An arginine projects from a helix of the ferric uptake regulation protein of Pseudomonadota, offering a positive charge beside a threonine-bearing loop. A neighbouring helix extends this surface, and a helical minibinder of 88 residues is modelled against it.

Target sequence: MYDGDYALRQEDLVRLLESRGVTPTEQRLEVGKVVLRQPQHLSADEILAEVNREQARVSKATVYNTLKLFVERGLVREINVDPTRMIYDSTTRPHHHFYNSDSGRLYDIEPGAVEISAMPRLPDGTVEDGVEVIIRIRNRP

Starting binder sequence: MTKEDKEEIERLLAEGEKIASKEDPTEEELKELDKILDKALDKALDYLPEMDPKGRKEFMQKMFKIMDKHDKKVEKKYLERKEKKKNQ

Predicted structure:
Amino acid sequence: MYDGDYALRQEDLVRLLESRGVTPTEQRLEVGKVVLRQPQHLSADEILAEVNREQARVSKATVYNTLKLFVERGLVREINVDPTRMIYDSTTRPHHHFYNSDSGRLYDIEPGAVEISAMPRLPDGTVEDGVEVIIRIRNRP
Amino acid sequence: MTKEDKEEIERLLAEGEKIASKEDPTEEELKELDKILDKALDKALDYLPEMDPKGRKEFMQKMFKIMDKHDKKVEKKYLERKEKKKNQ
């Protein structure tokens, strides 16, 4: 049982994609089978490698376009912690992360483990649309 | 990047554009376009660090435009297949 919008079976994946306005073409289904099967943090290159692990199924071009569409339709989130590679998070609820700069991996921070004691005044005419904390870590020498 | 590598990438993009520009490409043509784009992107990524920033941007924009055309035509074919099955 998974947290968020995930699908283990193809018919469930089709329904998930359709519920977000995504036409479930064969290639979009192959990408979704990898990124939407469970809570996870994957780069585009990791998704590409996994989709094509057994045989070439989906071009790199199609993976990038599909991920862009999935972000636009709220199926994944782009996590911009590294300017050289984008990480895609299949958990779309707001939450916080550790980012390990040595490994390039994101890890979820347990709910409630981060407490923000003071928030600045919002600019006039705005409302809060979420808070995302990223704790950047690295391995001990 | 060698002159041969640049010419091959340009040939692949031209070939891809021919298919992508068709109003109603076949399923087989769209599978061929997918392979063309994959090969072109793989070659280009090997040489992107060697390109000047402006040239790199222009190349990637051209690539993405063909890729977007491909994606939209694959979607159209899927919807046509789905509609045919409903009407039978």

All structures and outcomes here are computed rather than measured, and each change in binding reflects how a prediction model rates that variant's interface.

At the start, the arginine, target Arg28, forms salt bridges with Asp71 and Glu75 on the binder's third helix, while the binder's second helix lies along target Ser59 to Thr62. Every replacement is made in the binder, and each design is built on, and compared with, the best design so far.

The first design makes the replacement D38Y. Binder Asp38, on the second helix, rests against target Ser59 and hydrogen bonds to the backbone of target Lys60. The change is predicted to be harmful. No reliable pose emerges, but a bulky ring plausibly fits poorly where a short polar side chain approaches the target's backbone.

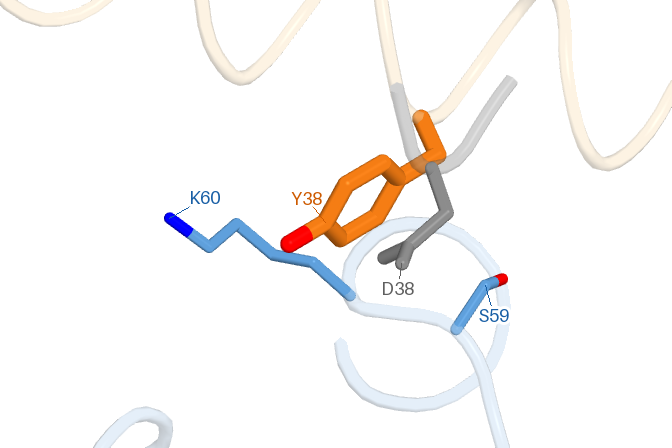
D38Y beside target Ser59 and Lys60, with the old side chain in gray, the new one in orange and target residues in blue. In every panel, a dashed line is a polar contact in that particular model; some don't hold up in repeat predictions, and the text doesn't count them.

Y78I alters the third helix, where binder Tyr78 lies across the target loop of Thr23, Pro24 and Thr25. The result is a predicted loss. The binder cannot be placed with confidence, and one inference is that a short, branched isoleucine cannot cover the loop as a broad ring does.

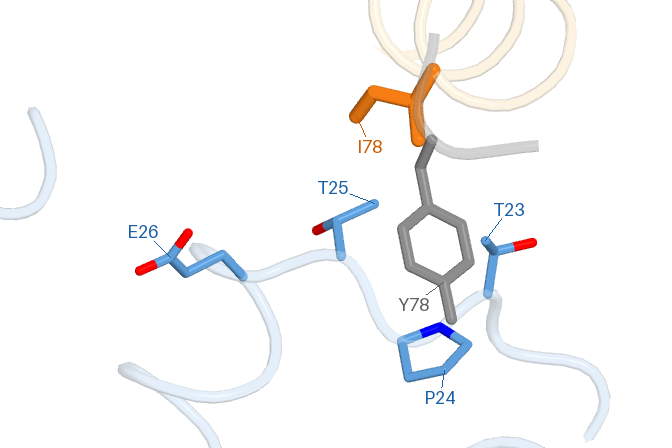
Y78I with target Thr23, Pro24, Thr25 and Glu26.

M67Q and V74M come together. Binder Met67 touches target Ala61, and binder Val74 touches target Thr25. The pair is predicted to be harmful. Gln67 now meets target Asn65, while Met74 only grazes target Thr25 and Gln27. Binder Glu75 settles against target Arg28 but loses its hydrogen bond to target Thr23, and binder Leu79 and Arg81 also lose their partners. This end of the interface seems to loosen, though neither replacement can be blamed alone.

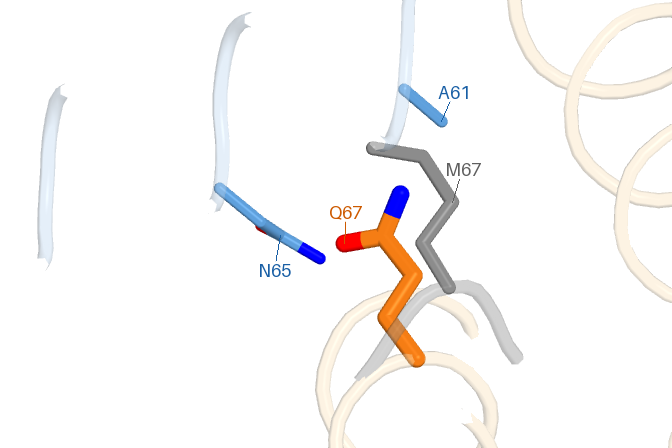
M67Q with target Ala61 and Asn65.

The next design pairs D34H with N87K. Binder Asp34 hydrogen bonds to target Gln27, Ser59 and Thr62, whereas binder Asn87 has no lasting partner. A predicted loss follows, with no dependable pose. Histidine may suit those hydrogen bond donors less well than a compact carboxylate, although its effect is not isolated.

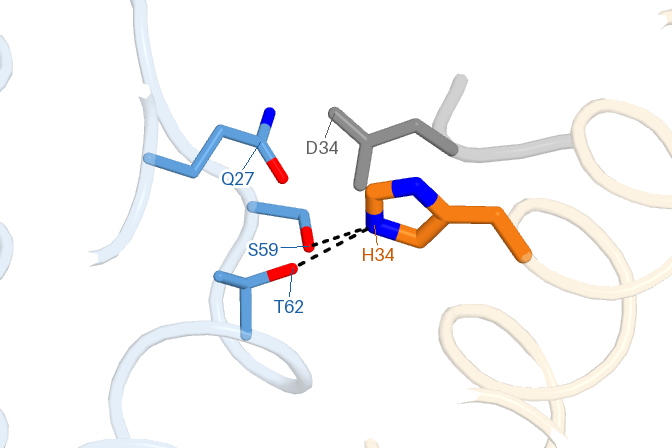
D34H with target Gln27, Ser59 and Thr62.

K22I and D38T change a binder loop lysine with no steady hold on the target, and the aspartate that meets target Ser59 and Lys60. Together they are predicted to be helpful, and both are carried forward. Ile22 stays out of the interface, while Thr38 hydrogen bonds to the backbone of target Ala61. Binder Leu41 and Leu45 now reach target Tyr64, and binder Phe64 reaches target Lys68, although binder Lys82 loses its salt bridge to target Glu18. The small threonine may let the helices settle together, but Ile22 could also contribute.

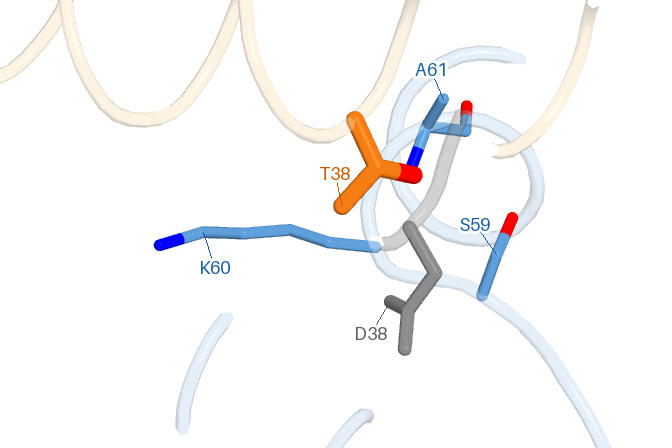
D38T with target Ser59, Lys60 and Ala61.

D34A, L41V, L79N and R81A span both binding helices. On the target, Asp34 bonds to Ser59 and Thr62, Leu41 leans on Lys60 and Tyr64, Leu79 touches Thr23, and Arg81 pairs with Glu26. The predicted loss is large, and the binder's position becomes uncertain. Trimming polar and nonpolar contacts at once probably removes too much support.

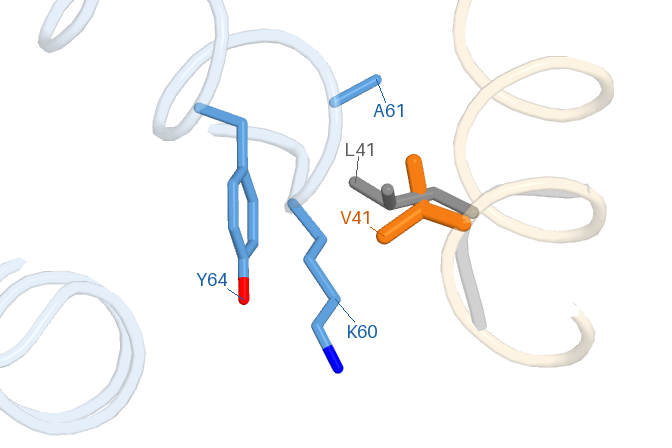
L41V with target Lys60, Ala61 and Tyr64.

Y78R replaces the binder tyrosine that now covers target Thr23, Thr25 and Glu26. It is predicted to be harmful. Arg78 makes a salt bridge with target Glu26, and some contacts appear elsewhere, but binder Asp34, Thr38 and Asp71 lose their links to target Thr62, Ala61 and Arg28, respectively. As with isoleucine, the ring's coverage of the loop seems hard to replace, even with a new charge pair.

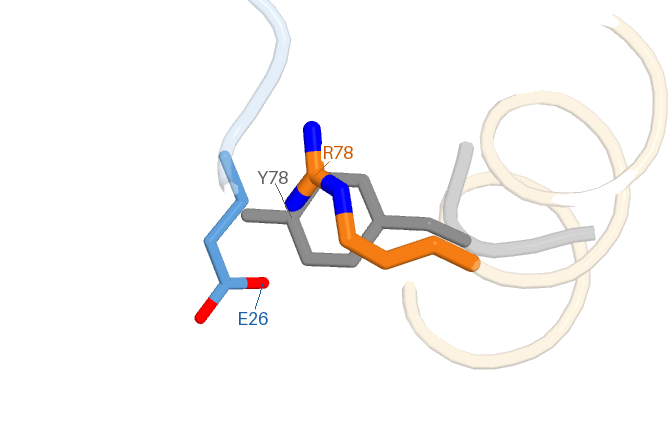
Y78R with target Glu26, the old binder laid onto the new pose.

K82N changes a binder lysine that only brushes target Glu18. The replacement is predicted to be harmless, but it brings no gain and is not kept. Asn82 has no persistent contact, suggesting that this edge of the interface contributes little.

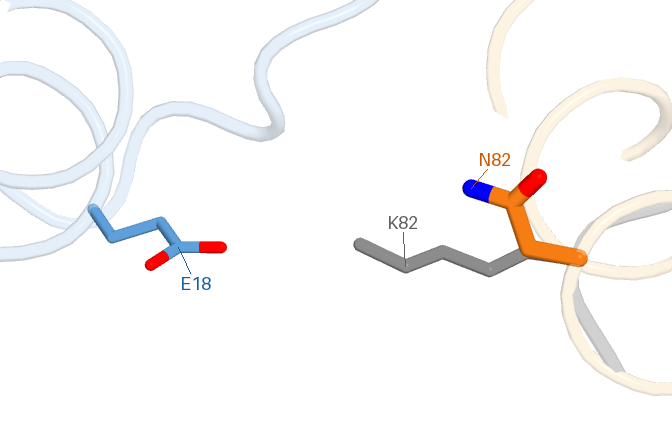
K82N with target Glu18.

Another design combines D34Q, T38D, E50K and D71Y. Binder Asp34 bonds to target Ser59 and Thr62, Thr38 to the backbone of target Ala61, and Asp71 to target Arg28, while Glu50 has no regular partner. The set is predicted to be harmless, and the best design so far stands. Gln34 and Asp38 both bond to target Ser59, Asp38 keeps the backbone bond, and Lys50 remains free. Tyr71 lies against target Ala61, Thr62 and Asn65 and hydrogen bonds to that threonine. These contacts may offset the salt bridges lost from binder positions 71 and 81.

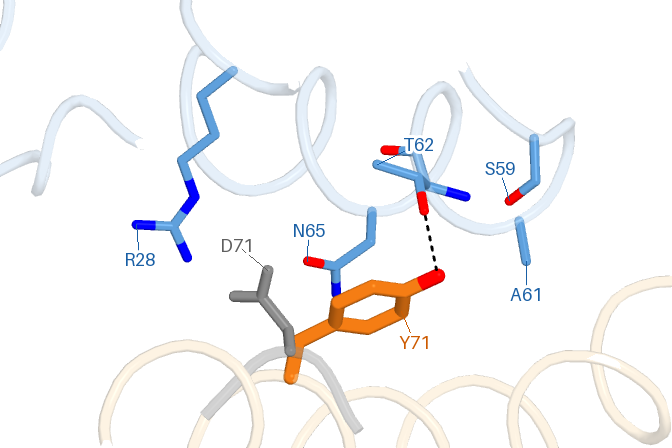
D71Y with target Arg28, Ser59, Ala61, Thr62 and Asn65.

F64Y adds a hydroxyl to the binder ring that rests on target Lys68. This gives a predicted gain and is carried forward. The new binder Tyr64 rests on the same lysine, so the contacts do not explain the difference. Possibly a ring with a polar tip is better suited to lying beside a charged side chain.

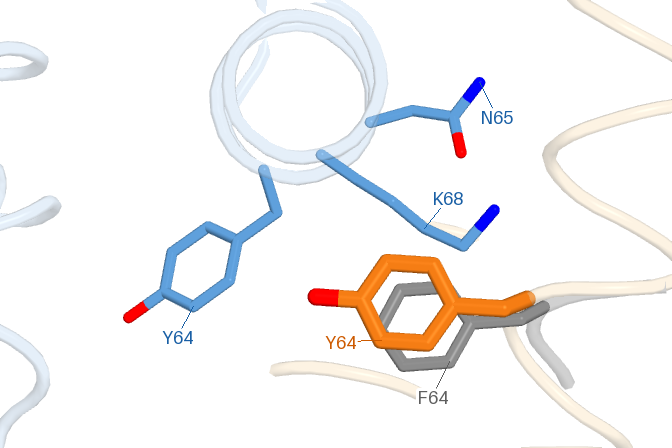
Binder replacement F64Y with the target's own Tyr64, Asn65 and Lys68.

L41Y, L45R, V74M and R81Y are tried as a group. Both binder leucines touch target Tyr64, and Leu41 also touches target Lys60. Binder Val74 skims target Gln27, and binder Arg81 pairs with target Glu26. The group is predicted to be very harmful, and it yields no trustworthy pose. Added bulk and charge may spoil the snug leucine patch, but the other two changes could share responsibility.

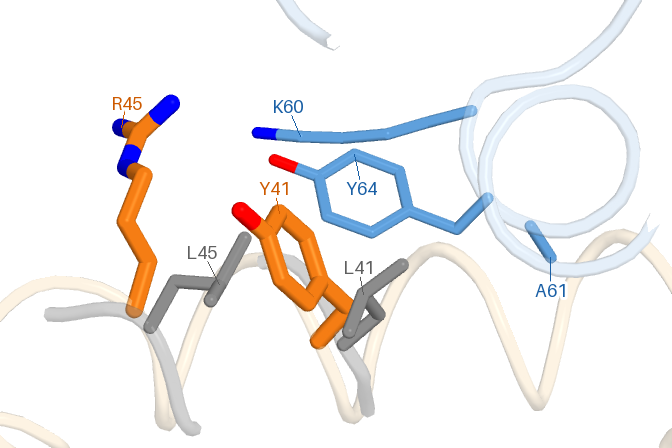
L41Y and L45R with target Lys60, Ala61 and Tyr64, the variant laid onto the earlier design's pose.

Next come D42S, A44G, L48F and P53A. Of the old binder residues, only Asp42 holds the target steadily, through a salt bridge to Lys60. The combination is predicted to be helpful, and all four replacements are kept. Ser42 makes only glancing contact with target Lys60, as Phe48 does with target Pro83 and Thr84, while Gly44 and Ala53 make none that lasts. Binder Met60 gains a contact with target Met86. A closer fit to this target loop may outweigh the lost salt bridge, though no single replacement can take the credit.

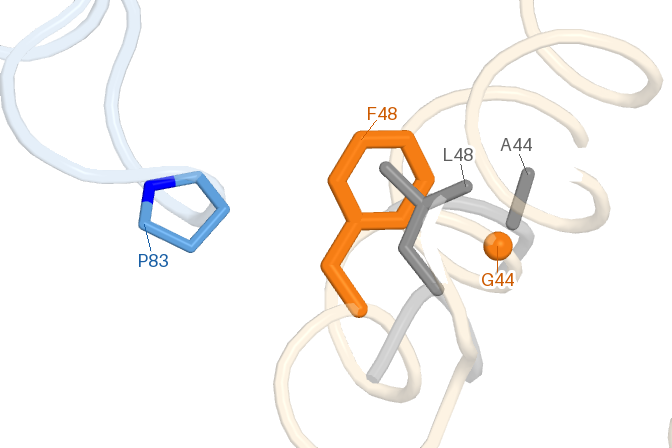
L48F and A44G with target Pro83.

Y64L and E75D both fall on the third helix. Binder Tyr64 now lies against target Asn65 and Lys68, while binder Glu75 touches and hydrogen bonds to target Thr23 and pairs with target Arg28. The outcome is a large predicted loss. Of these target partners, Leu64 keeps only Lys68 and Asp75 only Arg28. Binder Met60 also leaves target Met86, and binder Asp68 loses its salt bridge to target Lys68, although binder Lys82 regains target Glu18. Aspartate seems too short to serve both of the glutamate's partners, and losing the ring may add to the cost.

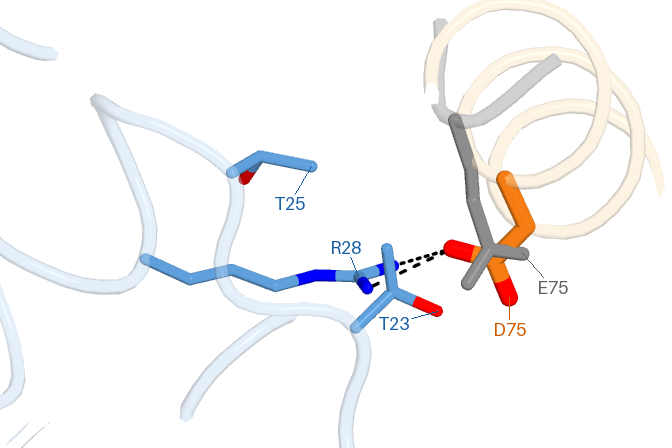
E75D with target Thr23, Thr25 and Arg28.

D34Q and D71Y return as a pair, replacing the binder aspartates that hold target Ser59 and Arg28. They are predicted to be very harmful, leaving no convincing pose. The same two were tolerated alongside T38D and E50K in an earlier background. Perhaps Asp38 compensated there through its own bond to target Ser59, but the replacements adopted since may matter too. The effect of a replacement can depend on the sequence around it.

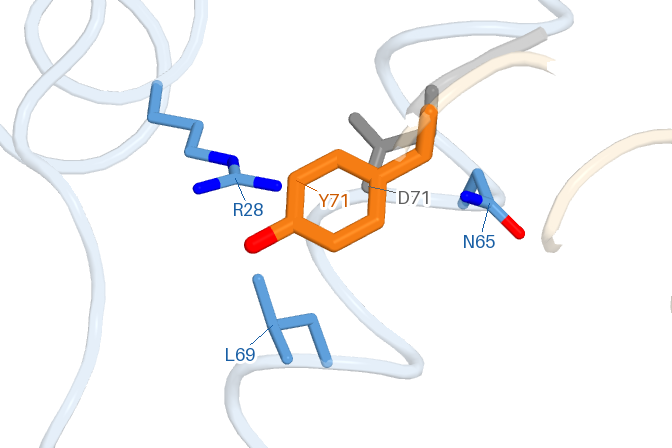
D71Y with target Arg28, Asn65 and Leu69, the variant laid onto the earlier design's pose.

L41N is combined with R56W. Binder Leu41 sits against target Lys60 and Tyr64, and binder Arg56 touches target Pro83 and hydrogen bonds to its backbone. A large predicted loss results, with the complex too uncertain to read. Asparagine is probably a poor substitute for leucine's nonpolar surface, and tryptophan may be unable to reproduce the flexible arginine's bond. Either could account for the loss.

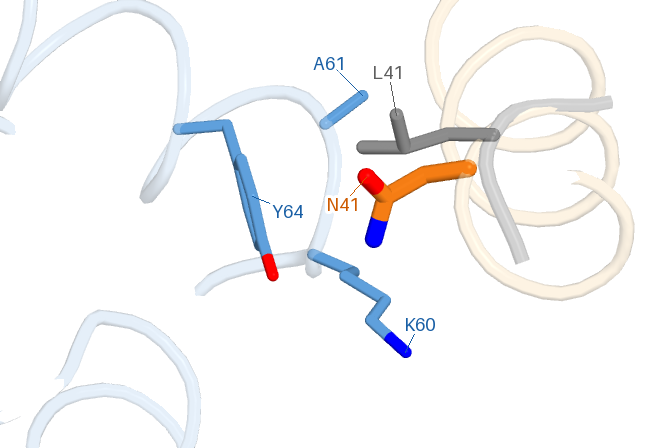
L41N with target Lys60, Ala61 and Tyr64, the variant laid onto the earlier design's pose.

D34L is made alone, at the binder aspartate that hydrogen bonds to target Ser59. It is predicted to be very harmful. Leu34 finds no stable partner and the binder shifts, so that its Met60, Tyr64 and Asp68 lose their links to target Met86, Asn65 and Lys68, respectively. Leucine resembles aspartate in shape, but its side chain cannot hydrogen bond, which suggests that this polar contact helps position the whole binder.

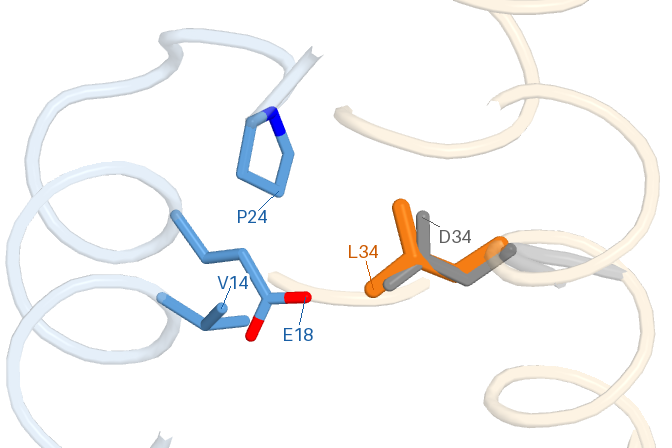
D34L with target Val14, Glu18 and Pro24, the old binder laid onto the new pose.

D34W, P49D, D68V and E75N form another group. Binder Asp34 bonds to target Ser59, Pro49 touches target Thr84, Asp68 pairs with target Lys68, and Glu75 holds target Thr23 and Arg28. The predicted loss is large, and no pose is credible. Removing three carboxylates that face hydroxyls or positive charges is a likely cause, although the four effects cannot be separated.

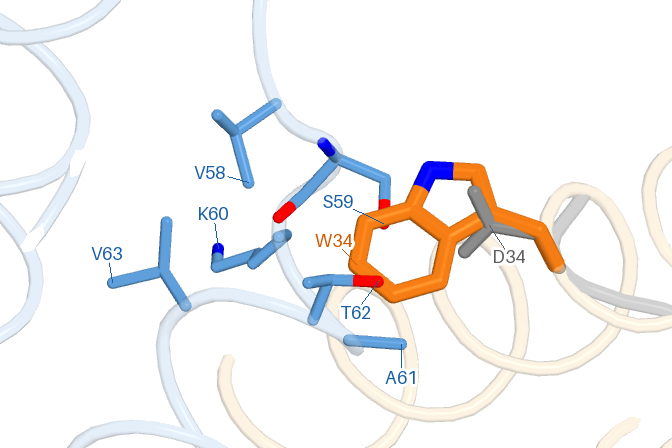
D34W with target Val58 through Val63, the variant laid onto the earlier design's pose.

Y64I replaces the binder tyrosine lying against target Asn65 and Lys68. It is predicted to be harmful. Ile64 touches only the lysine, and binder Met60 parts from target Met86, although binder Met67 gains a backbone hydrogen bond with target Asn65. Taken with the phenylalanine and leucine variants, this suggests that the long, flat tyrosine spans this part of the target helix best.

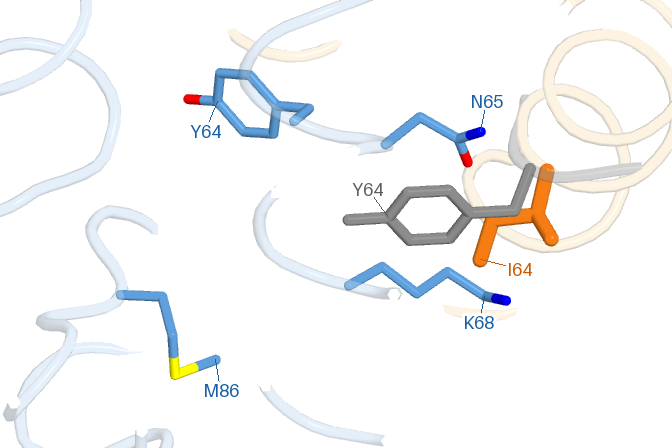
Binder replacement Y64I with target Tyr64, Asn65, Lys68 and Met86.

The best design overall carries K22I, D38T, D42S, A44G, L48F, P53A and F64Y. It shows a large predicted gain over the start, and its interface is modelled with confidence.

Final binder sequence: MTKEDKEEIERLLAEGEKIASIEDPTEEELKELDKILTKALSKGLDYFPEMDAKGRKEFMQKMYKIMDKHDKKVEKKYLERKEKKKNQ

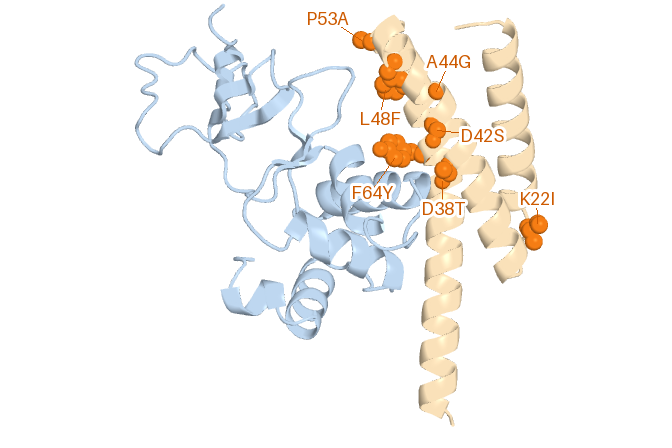
The whole final complex, with the target in pale blue, the binder in pale orange and side chains that differ from the start as orange spheres.

On the binder's second helix, the predictions favor short polar side chains followed by a nonpolar patch. Asp34 bonds to target Ser59, Thr38 meets the backbone of target Ala61, and Leu41 and Leu45 cover target Tyr64. Farther along the interface, binder Pro49, Arg56 and Met60 engage the target loop at Thr84, Pro83 and Met86, though none is tested alone.

On the third helix, they favor tyrosine at position 64, against target Asn65 and Lys68, and at position 78, across target Thr23 to Thr25. Between them, binder Met67 supplies nonpolar packing and acids answer the target's positive charges: Asp68 for target Lys68, and Asp71 and Glu75 for target Arg28, with the glutamate long enough to reach target Thr23 as well.

The single replacements argue against leucine at binder position 34, a bulky ring at 38, and giving up the ring at 64 or 78. With less certainty, the grouped ones argue against disturbing the two leucines or shortening Glu75. Overall, the predictions favor a binder that keeps its short polar contacts, leucine patch, tyrosines and acids engaged together.